Q: A tyrosine on one strand of the Bacillus spore coat protein GerQ sits among the nonpolar side chains of a 70-residue minibinder. How do these two chains meet?

The target: MQKNSYNDCNCSVQDFLCTNIGVQVTVVLTYVRDSSLGTQSYTGILTSAGTDYFTIEDPTSGKLYLLQRIYLDYIEFPNSQTINKPKWCC

The starting binder: GAYPLFLADENGDRPLGPAEIPADAFPPEDTEKAVLIRDRRDDLYYLFLLRRRNGRIETLRRYRFYASRQ

A: Nothing here is measured; structures and binding effects are all a model's predictions. That tyrosine, target Tyr74, touches binder Ile21, Pro22, Val35 and Ile37. The binder's third strand pairs its backbone with target Asp73, Ile75 and Phe77, while its fourth and fifth strands cover target Val13 and Phe16.

Q: What does the binder edit set p.Tyr45Met/p.Tyr66Glu/p.Ser68Thr do?

A: Predicted affinity decreases sharply, and no reliable complex emerges. Binder Tyr45 originally hydrogen-bonds to target Arg69, and binder Tyr66 to target Asp8. Glutamate might repel that aspartate.

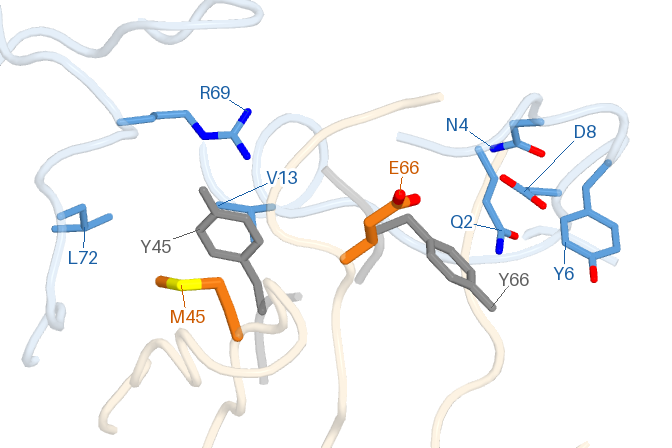
Edits p.Tyr66Glu/p.Tyr45Met appear with old side chains gray, new ones orange, and target residues, including Asp8 and Arg69, blue. Throughout, dashed lines are the polar contacts of just the one model drawn; only those that persist from model to model count as bonds in the text.

Q: What about p.Ile21Thr/p.Ile37Leu/p.Phe65Trp, all on strands?

A: The predicted effect is strongly negative, with the binder's placement uncertain. Both isoleucines originally touch target Tyr74, and the phenylalanine nestles against target Val13 and Phe16. Threonine offers less nonpolar surface, and tryptophan may be too bulky.

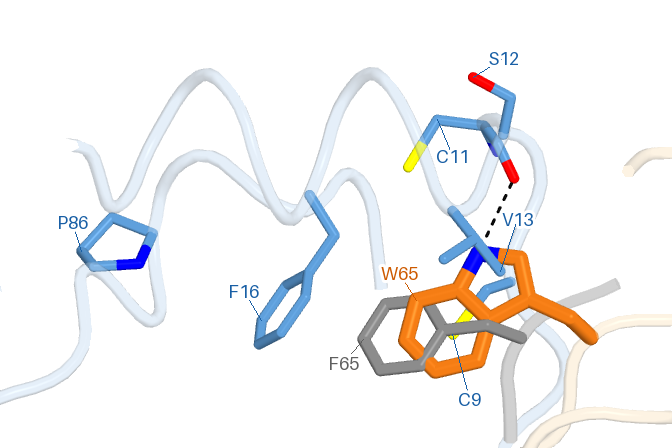
Edit p.Phe65Trp is shown with target Cys11, Val13 and Phe16.

Q: And p.Ala34Leu/p.Leu47Val/p.Arg69Val?

A: This design is much less likely to bind, by the model, and its contacts cannot be trusted. Leucine may crowd the alanine's spot against target Phe77, valine at binder position 47 may fall short of target Phe16, and the charge pairing with target Asp15 is removed.

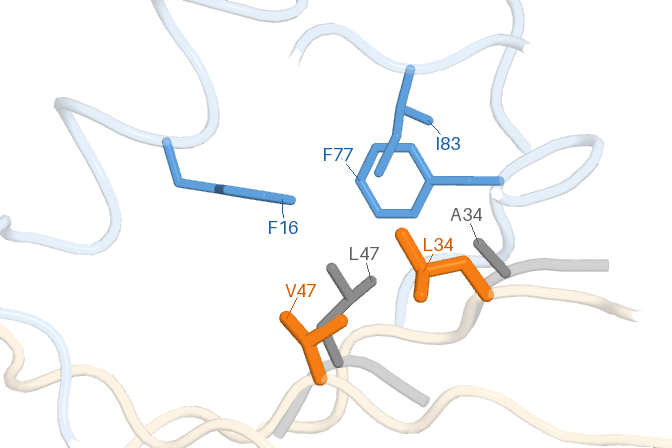
Edits p.Ala34Leu/p.Leu47Val appear with target Phe16, Phe77 and Ile83.

Q: How does p.Arg38Lys/p.Leu47Ile/p.Arg64Ala fare?

A: The modelled interaction gets far weaker, with no dependable arrangement. Lysine may not reproduce binder Arg38's hydrogen bonds to the backbone of target Ile70 and Leu72, and alanine cannot keep binder Arg64's salt bridge to target Asp8.

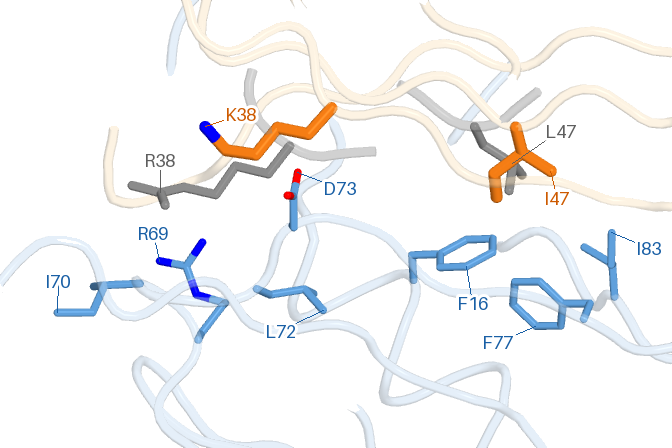
Edits p.Arg38Lys/p.Leu47Ile appear with target Phe16, Ile70 and Leu72.

Q: What comes of p.Arg38Met/p.Tyr66Ser/p.Ala67Ser?

A: It is predicted to be deleterious. Backbone pairing survives, but side-chain hydrogen bonds to target Ile70, Leu72 and Asp8 disappear. A new bond from binder Ser67's backbone to target Arg69 apparently cannot compensate.

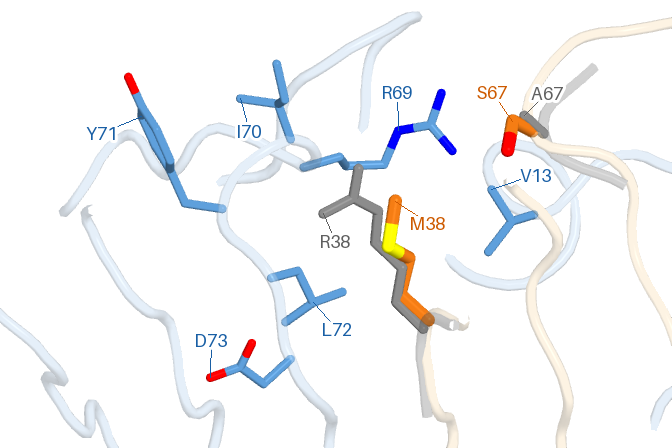
Edits p.Arg38Met/p.Ala67Ser appear with target Arg69, Ile70 and Asp73.

Q: What about p.Ala34Arg/p.Ala67Gln/p.Arg69Asn?

A: Predicted affinity decreases, so the start remains the running best. The new geometry is uncertain, but arginine may fit poorly against target Phe77 and Ile83, and asparagine cannot form a salt bridge with target Asp15.

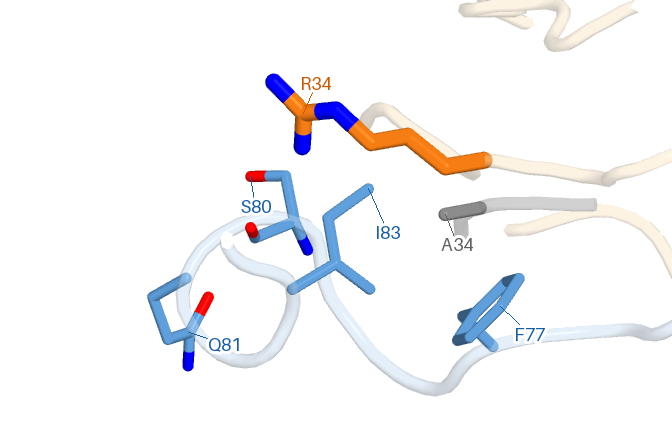
Edit p.Ala34Arg is shown with target Phe77 and Ile83.

Q: And the trial of p.Ala8Glu/p.Tyr45Phe/p.Arg61Glu?

A: The predicted effect is positive, making this the running best. From positions previously without stable contacts, binder Glu8 reaches target Tyr6 and binder Glu61 forms a salt bridge with target Lys85. Binder Phe45 keeps target Val13 but releases target Arg69 and Leu72. The charge reversal plausibly helps, though no edit is isolated.

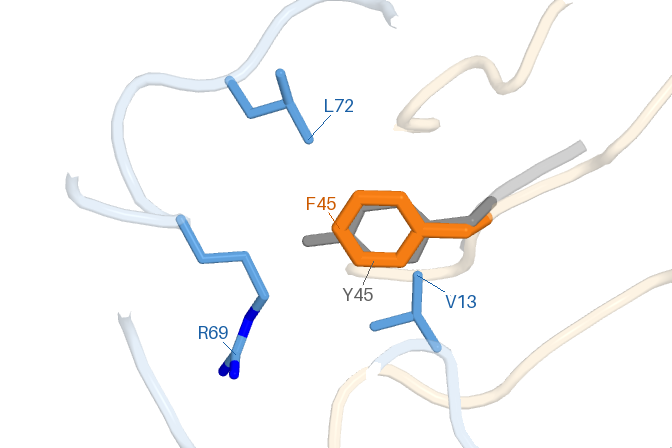
Edit p.Tyr45Phe is shown with target Val13, Arg69 and Leu72.

Q: From there, what does p.Phe45Val/p.Tyr63Met/p.Arg64Ser do?

A: Predicted affinity decreases greatly. Binder Val45 still touches target Val13, and binder Ser64 gains backbone bonds to target Asn7 and Cys9, but methionine loses the tyrosine's contacts with target Pro86 and Cys90. Removing aromatic rings may outweigh the added bonds.

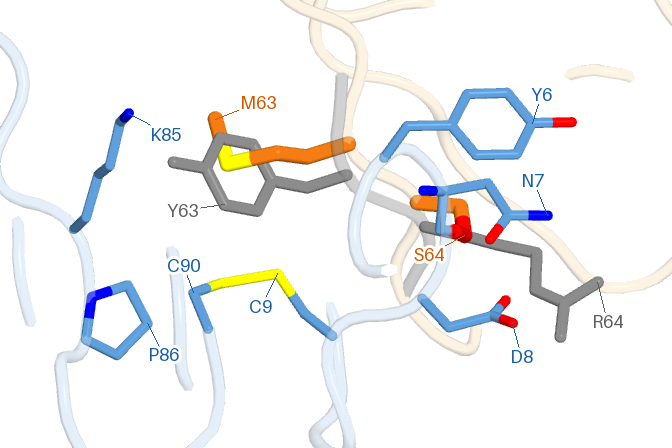
Edits p.Tyr63Met/p.Arg64Ser appear with target Asn7, Cys9 and Cys90.

Q: How about p.Leu36Val/p.Arg38Phe/p.Tyr63Trp?

A: The modelled interaction gets much weaker. Binder Val36 trades packing on target Val13 and Ile75 for Phe16 and Phe77, and the tryptophan leaves target Pro86. Binder Phe38 adds nonpolar contacts but loses the hydrogen bond to target Ile70, suggesting that this spot prefers a donor.

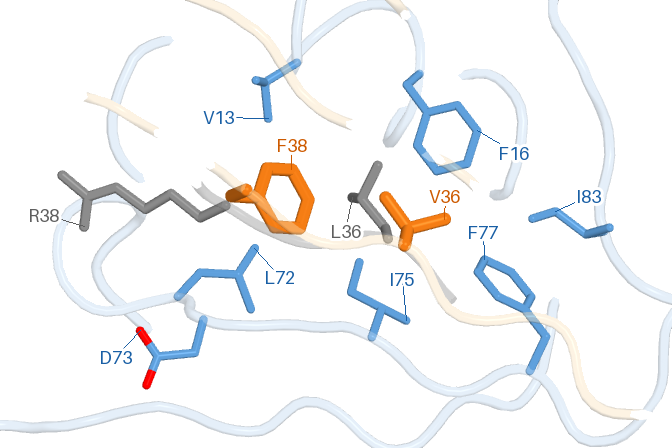
Edits p.Arg38Phe/p.Leu36Val appear with target Phe16, Leu72 and Ile75.

Q: And p.Glu8Ser/p.Glu20Val/p.Glu61Arg?

A: The predicted effect is negative. Binder Ser8 touches target Lys3 instead of Tyr6, and binder Val20 has no lasting contact. Restoring binder Arg61 removes the bridge to target Lys85, consistent with an acid being useful there.

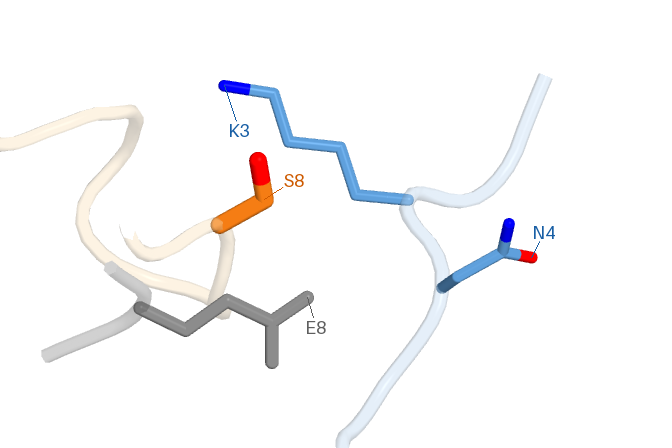
Edit p.Glu8Ser appears with target Lys3 and Asn4, the old binder overlaid on the new pose.

Q: What happens with p.Arg62Ser/p.Arg64Trp/p.Ser68His?

A: By the model, this design is less likely to bind. Binder Ser62 finds no stable partner, and the tryptophan loses the arginine's contact with target Tyr6. Binder His68 hydrogen-bonds to target Arg69, but binder Arg38 now lies near that same positive charge, a possible repulsion.

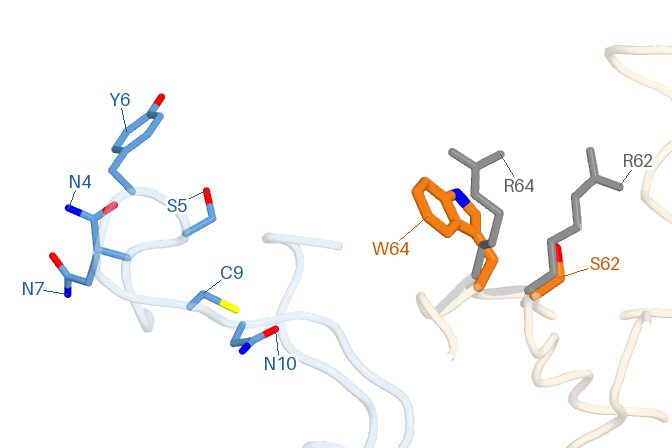
Edits p.Arg64Trp/p.Arg62Ser appear with target Ser5, Tyr6 and Asn7.

Q: What about p.Leu7Tyr/p.Asp24Ser/p.Arg62Ser?

A: Predicted affinity increases, and these edits carry forward. Binder Tyr7 gains contact with target Tyr6, while binder Ser24 only grazes target Glu76. Where arginine merely brushes target Ser5, binder Ser62 hydrogen-bonds to target Ser5 and Asn7. The same serine lacks these bonds in the previous trial, so its value seems to depend on its neighbours.

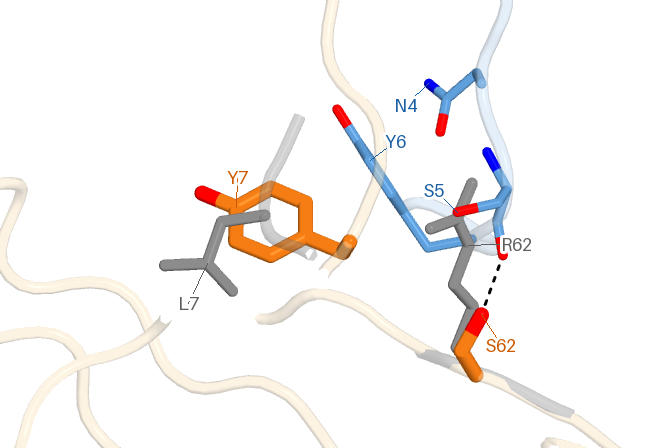
Edits p.Arg62Ser/p.Leu7Tyr appear with target Asn4, Ser5 and Tyr6.

Q: How does p.Phe26Leu/p.Asp42Arg/p.Thr59Ile fare?

A: It is predicted to be beneficial and becomes the running best. None of these loop and strand positions holds a target contact before or after, so direct contacts do not explain it. Elsewhere, binder Thr31 meets target Asn79 and binder Glu32 pairs with target Ser80's backbone, while some packing on target Tyr74 goes.

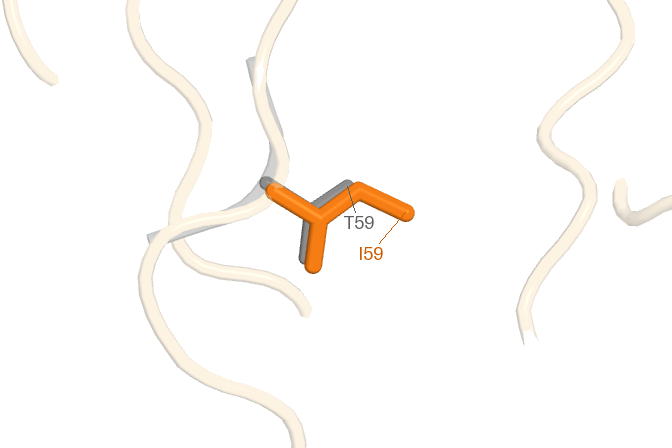
Edit p.Thr59Ile is shown with no target residue near enough to draw.

Q: And p.Arg14Met/p.Glu32Leu/p.Leu36Ser?

A: Predicted affinity decreases steeply. Binder Ser36 keeps target Ile75 but loses target Val13 and Phe16, probably being too small and polar for that patch. Binder Leu32 exchanges the backbone bond with target Ser80 for contact with target Ile83. Binder position 14 stays uninvolved.

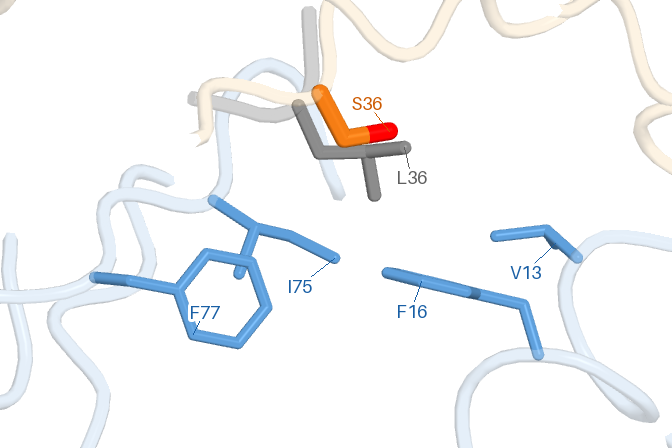
Edit p.Leu36Ser is shown with target Val13, Phe16 and Ile75.

Q: What do the loop edits p.Glu8Asp/p.Asp9Glu/p.Ala25Ile do?

A: Together they are predicted to be strongly deleterious. The shorter acid at binder position 8 loses target Tyr6, as does binder Tyr7. Other binder rings take up that contact and binder Ile25 adds target Tyr74, so the size of the drop is hard to explain.

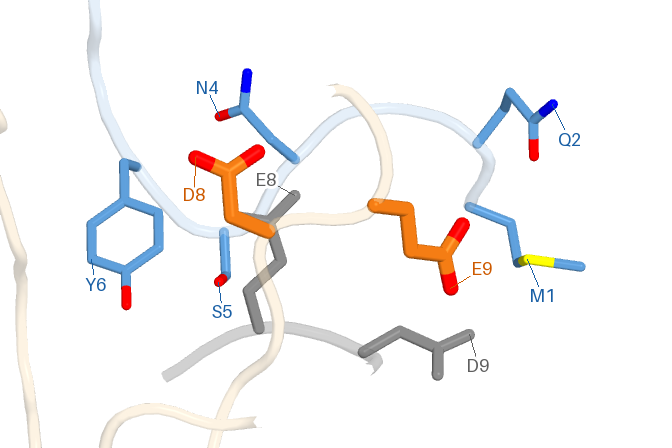
Edits p.Glu8Asp/p.Asp9Glu appear with target Asn4 and Tyr6, the old binder overlaid on the new pose.

Q: What about p.Thr31Tyr/p.Ser62Val/p.Tyr66Asn?

A: The modelled interaction gets weaker. Binder Tyr31 loses target Asn79, and valine lacks the hydroxyl that bonds to target Ser5. Binder Asn66 pairs with target Cys9 instead of Cys11 and Val13, suggesting a shifted backbone alignment.

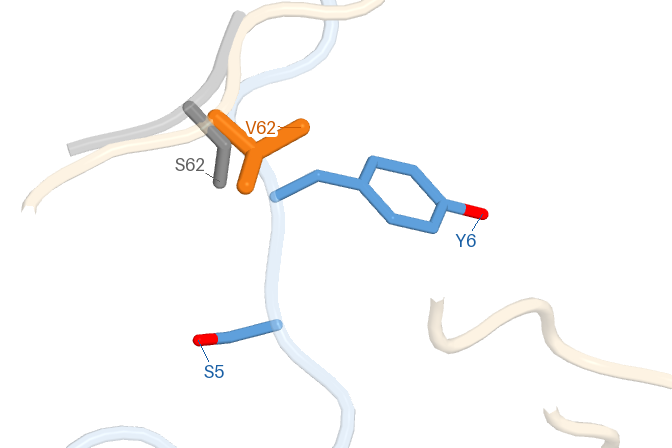
Edit p.Ser62Val is shown with target Ser5 and Tyr6.

Q: And p.Phe45Asp/p.Ser62Asn/p.Tyr63Lys?

A: The predicted effect is strongly negative. Binder Asp45 gains a salt bridge to target Arg69 but puts charge against nonpolar target Val13, probably at a cost. Binder Asn62 loses the bonds to target Ser5 and Asn7, and binder Lys63 loses contact with like-charged target Lys85.

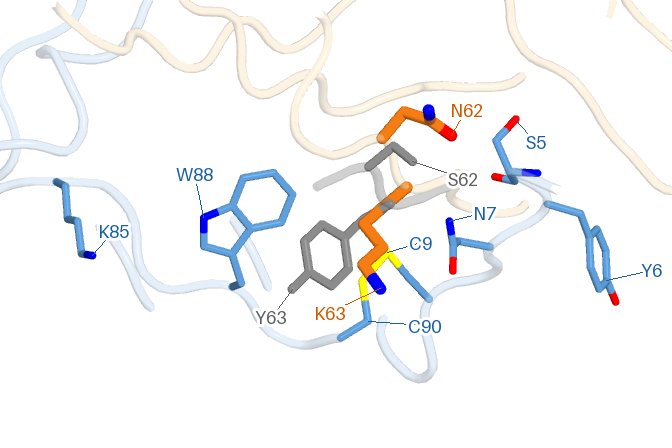
Edits p.Tyr63Lys/p.Ser62Asn appear with target Ser5, Asn7 and Lys85.

Q: Which design is best overall?

A: The one carrying p.Leu7Tyr/p.Ala8Glu/p.Asp24Ser/p.Phe26Leu/p.Asp42Arg/p.Tyr45Phe/p.Thr59Ile/p.Arg61Glu/p.Arg62Ser. By the model, it is far more likely to bind than the start, with a confidently predicted interface.

Its sequence: GAYPLFYEDENGDRPLGPAEIPASALPPEDTEKAVLIRDRRRDLFYLFLLRRRNGRIEILESYRFYASRQ

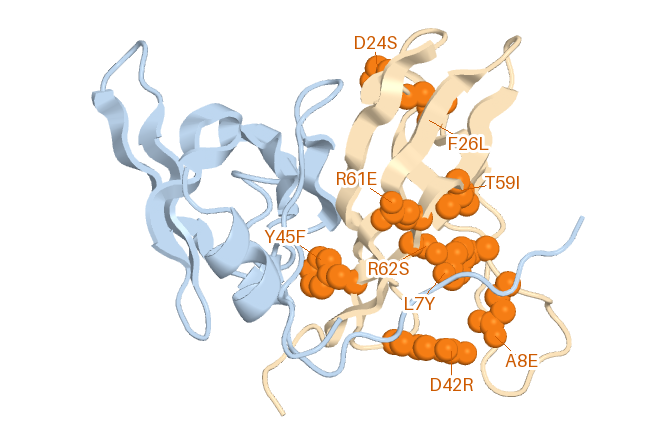
The whole complex shows the target pale blue, the binder pale orange, and side chains changed from the start as orange spheres.

Q: What does this target want from a binder?

A: The predictions favor backbone pairing along two target stretches: binder positions 34, 36 and 38 with target Asp73 to Phe77, and binder positions 62, 64 and 66 with target Asn7 to Val13. Between them, the binder's nonpolar Leu36, Phe45, Leu47 and Phe65 cover the target helix bearing Val13 and Phe16.

Because edits come in groups, side-chain preferences are inferences. On the binder, the predictions favor small Ala34, Arg38 donating hydrogen bonds to the target backbone, and Ser62 offering a compact hydroxyl. They also favor binder Tyr7 and Glu8 beside target Tyr6, an acid facing target Lys85, and binder Tyr63, Arg64 and Tyr66 left intact. They disfavor bulk at binder position 34, small or charged groups on the nonpolar patch, and trading binder Arg38's hydrogen bonds for extra packing.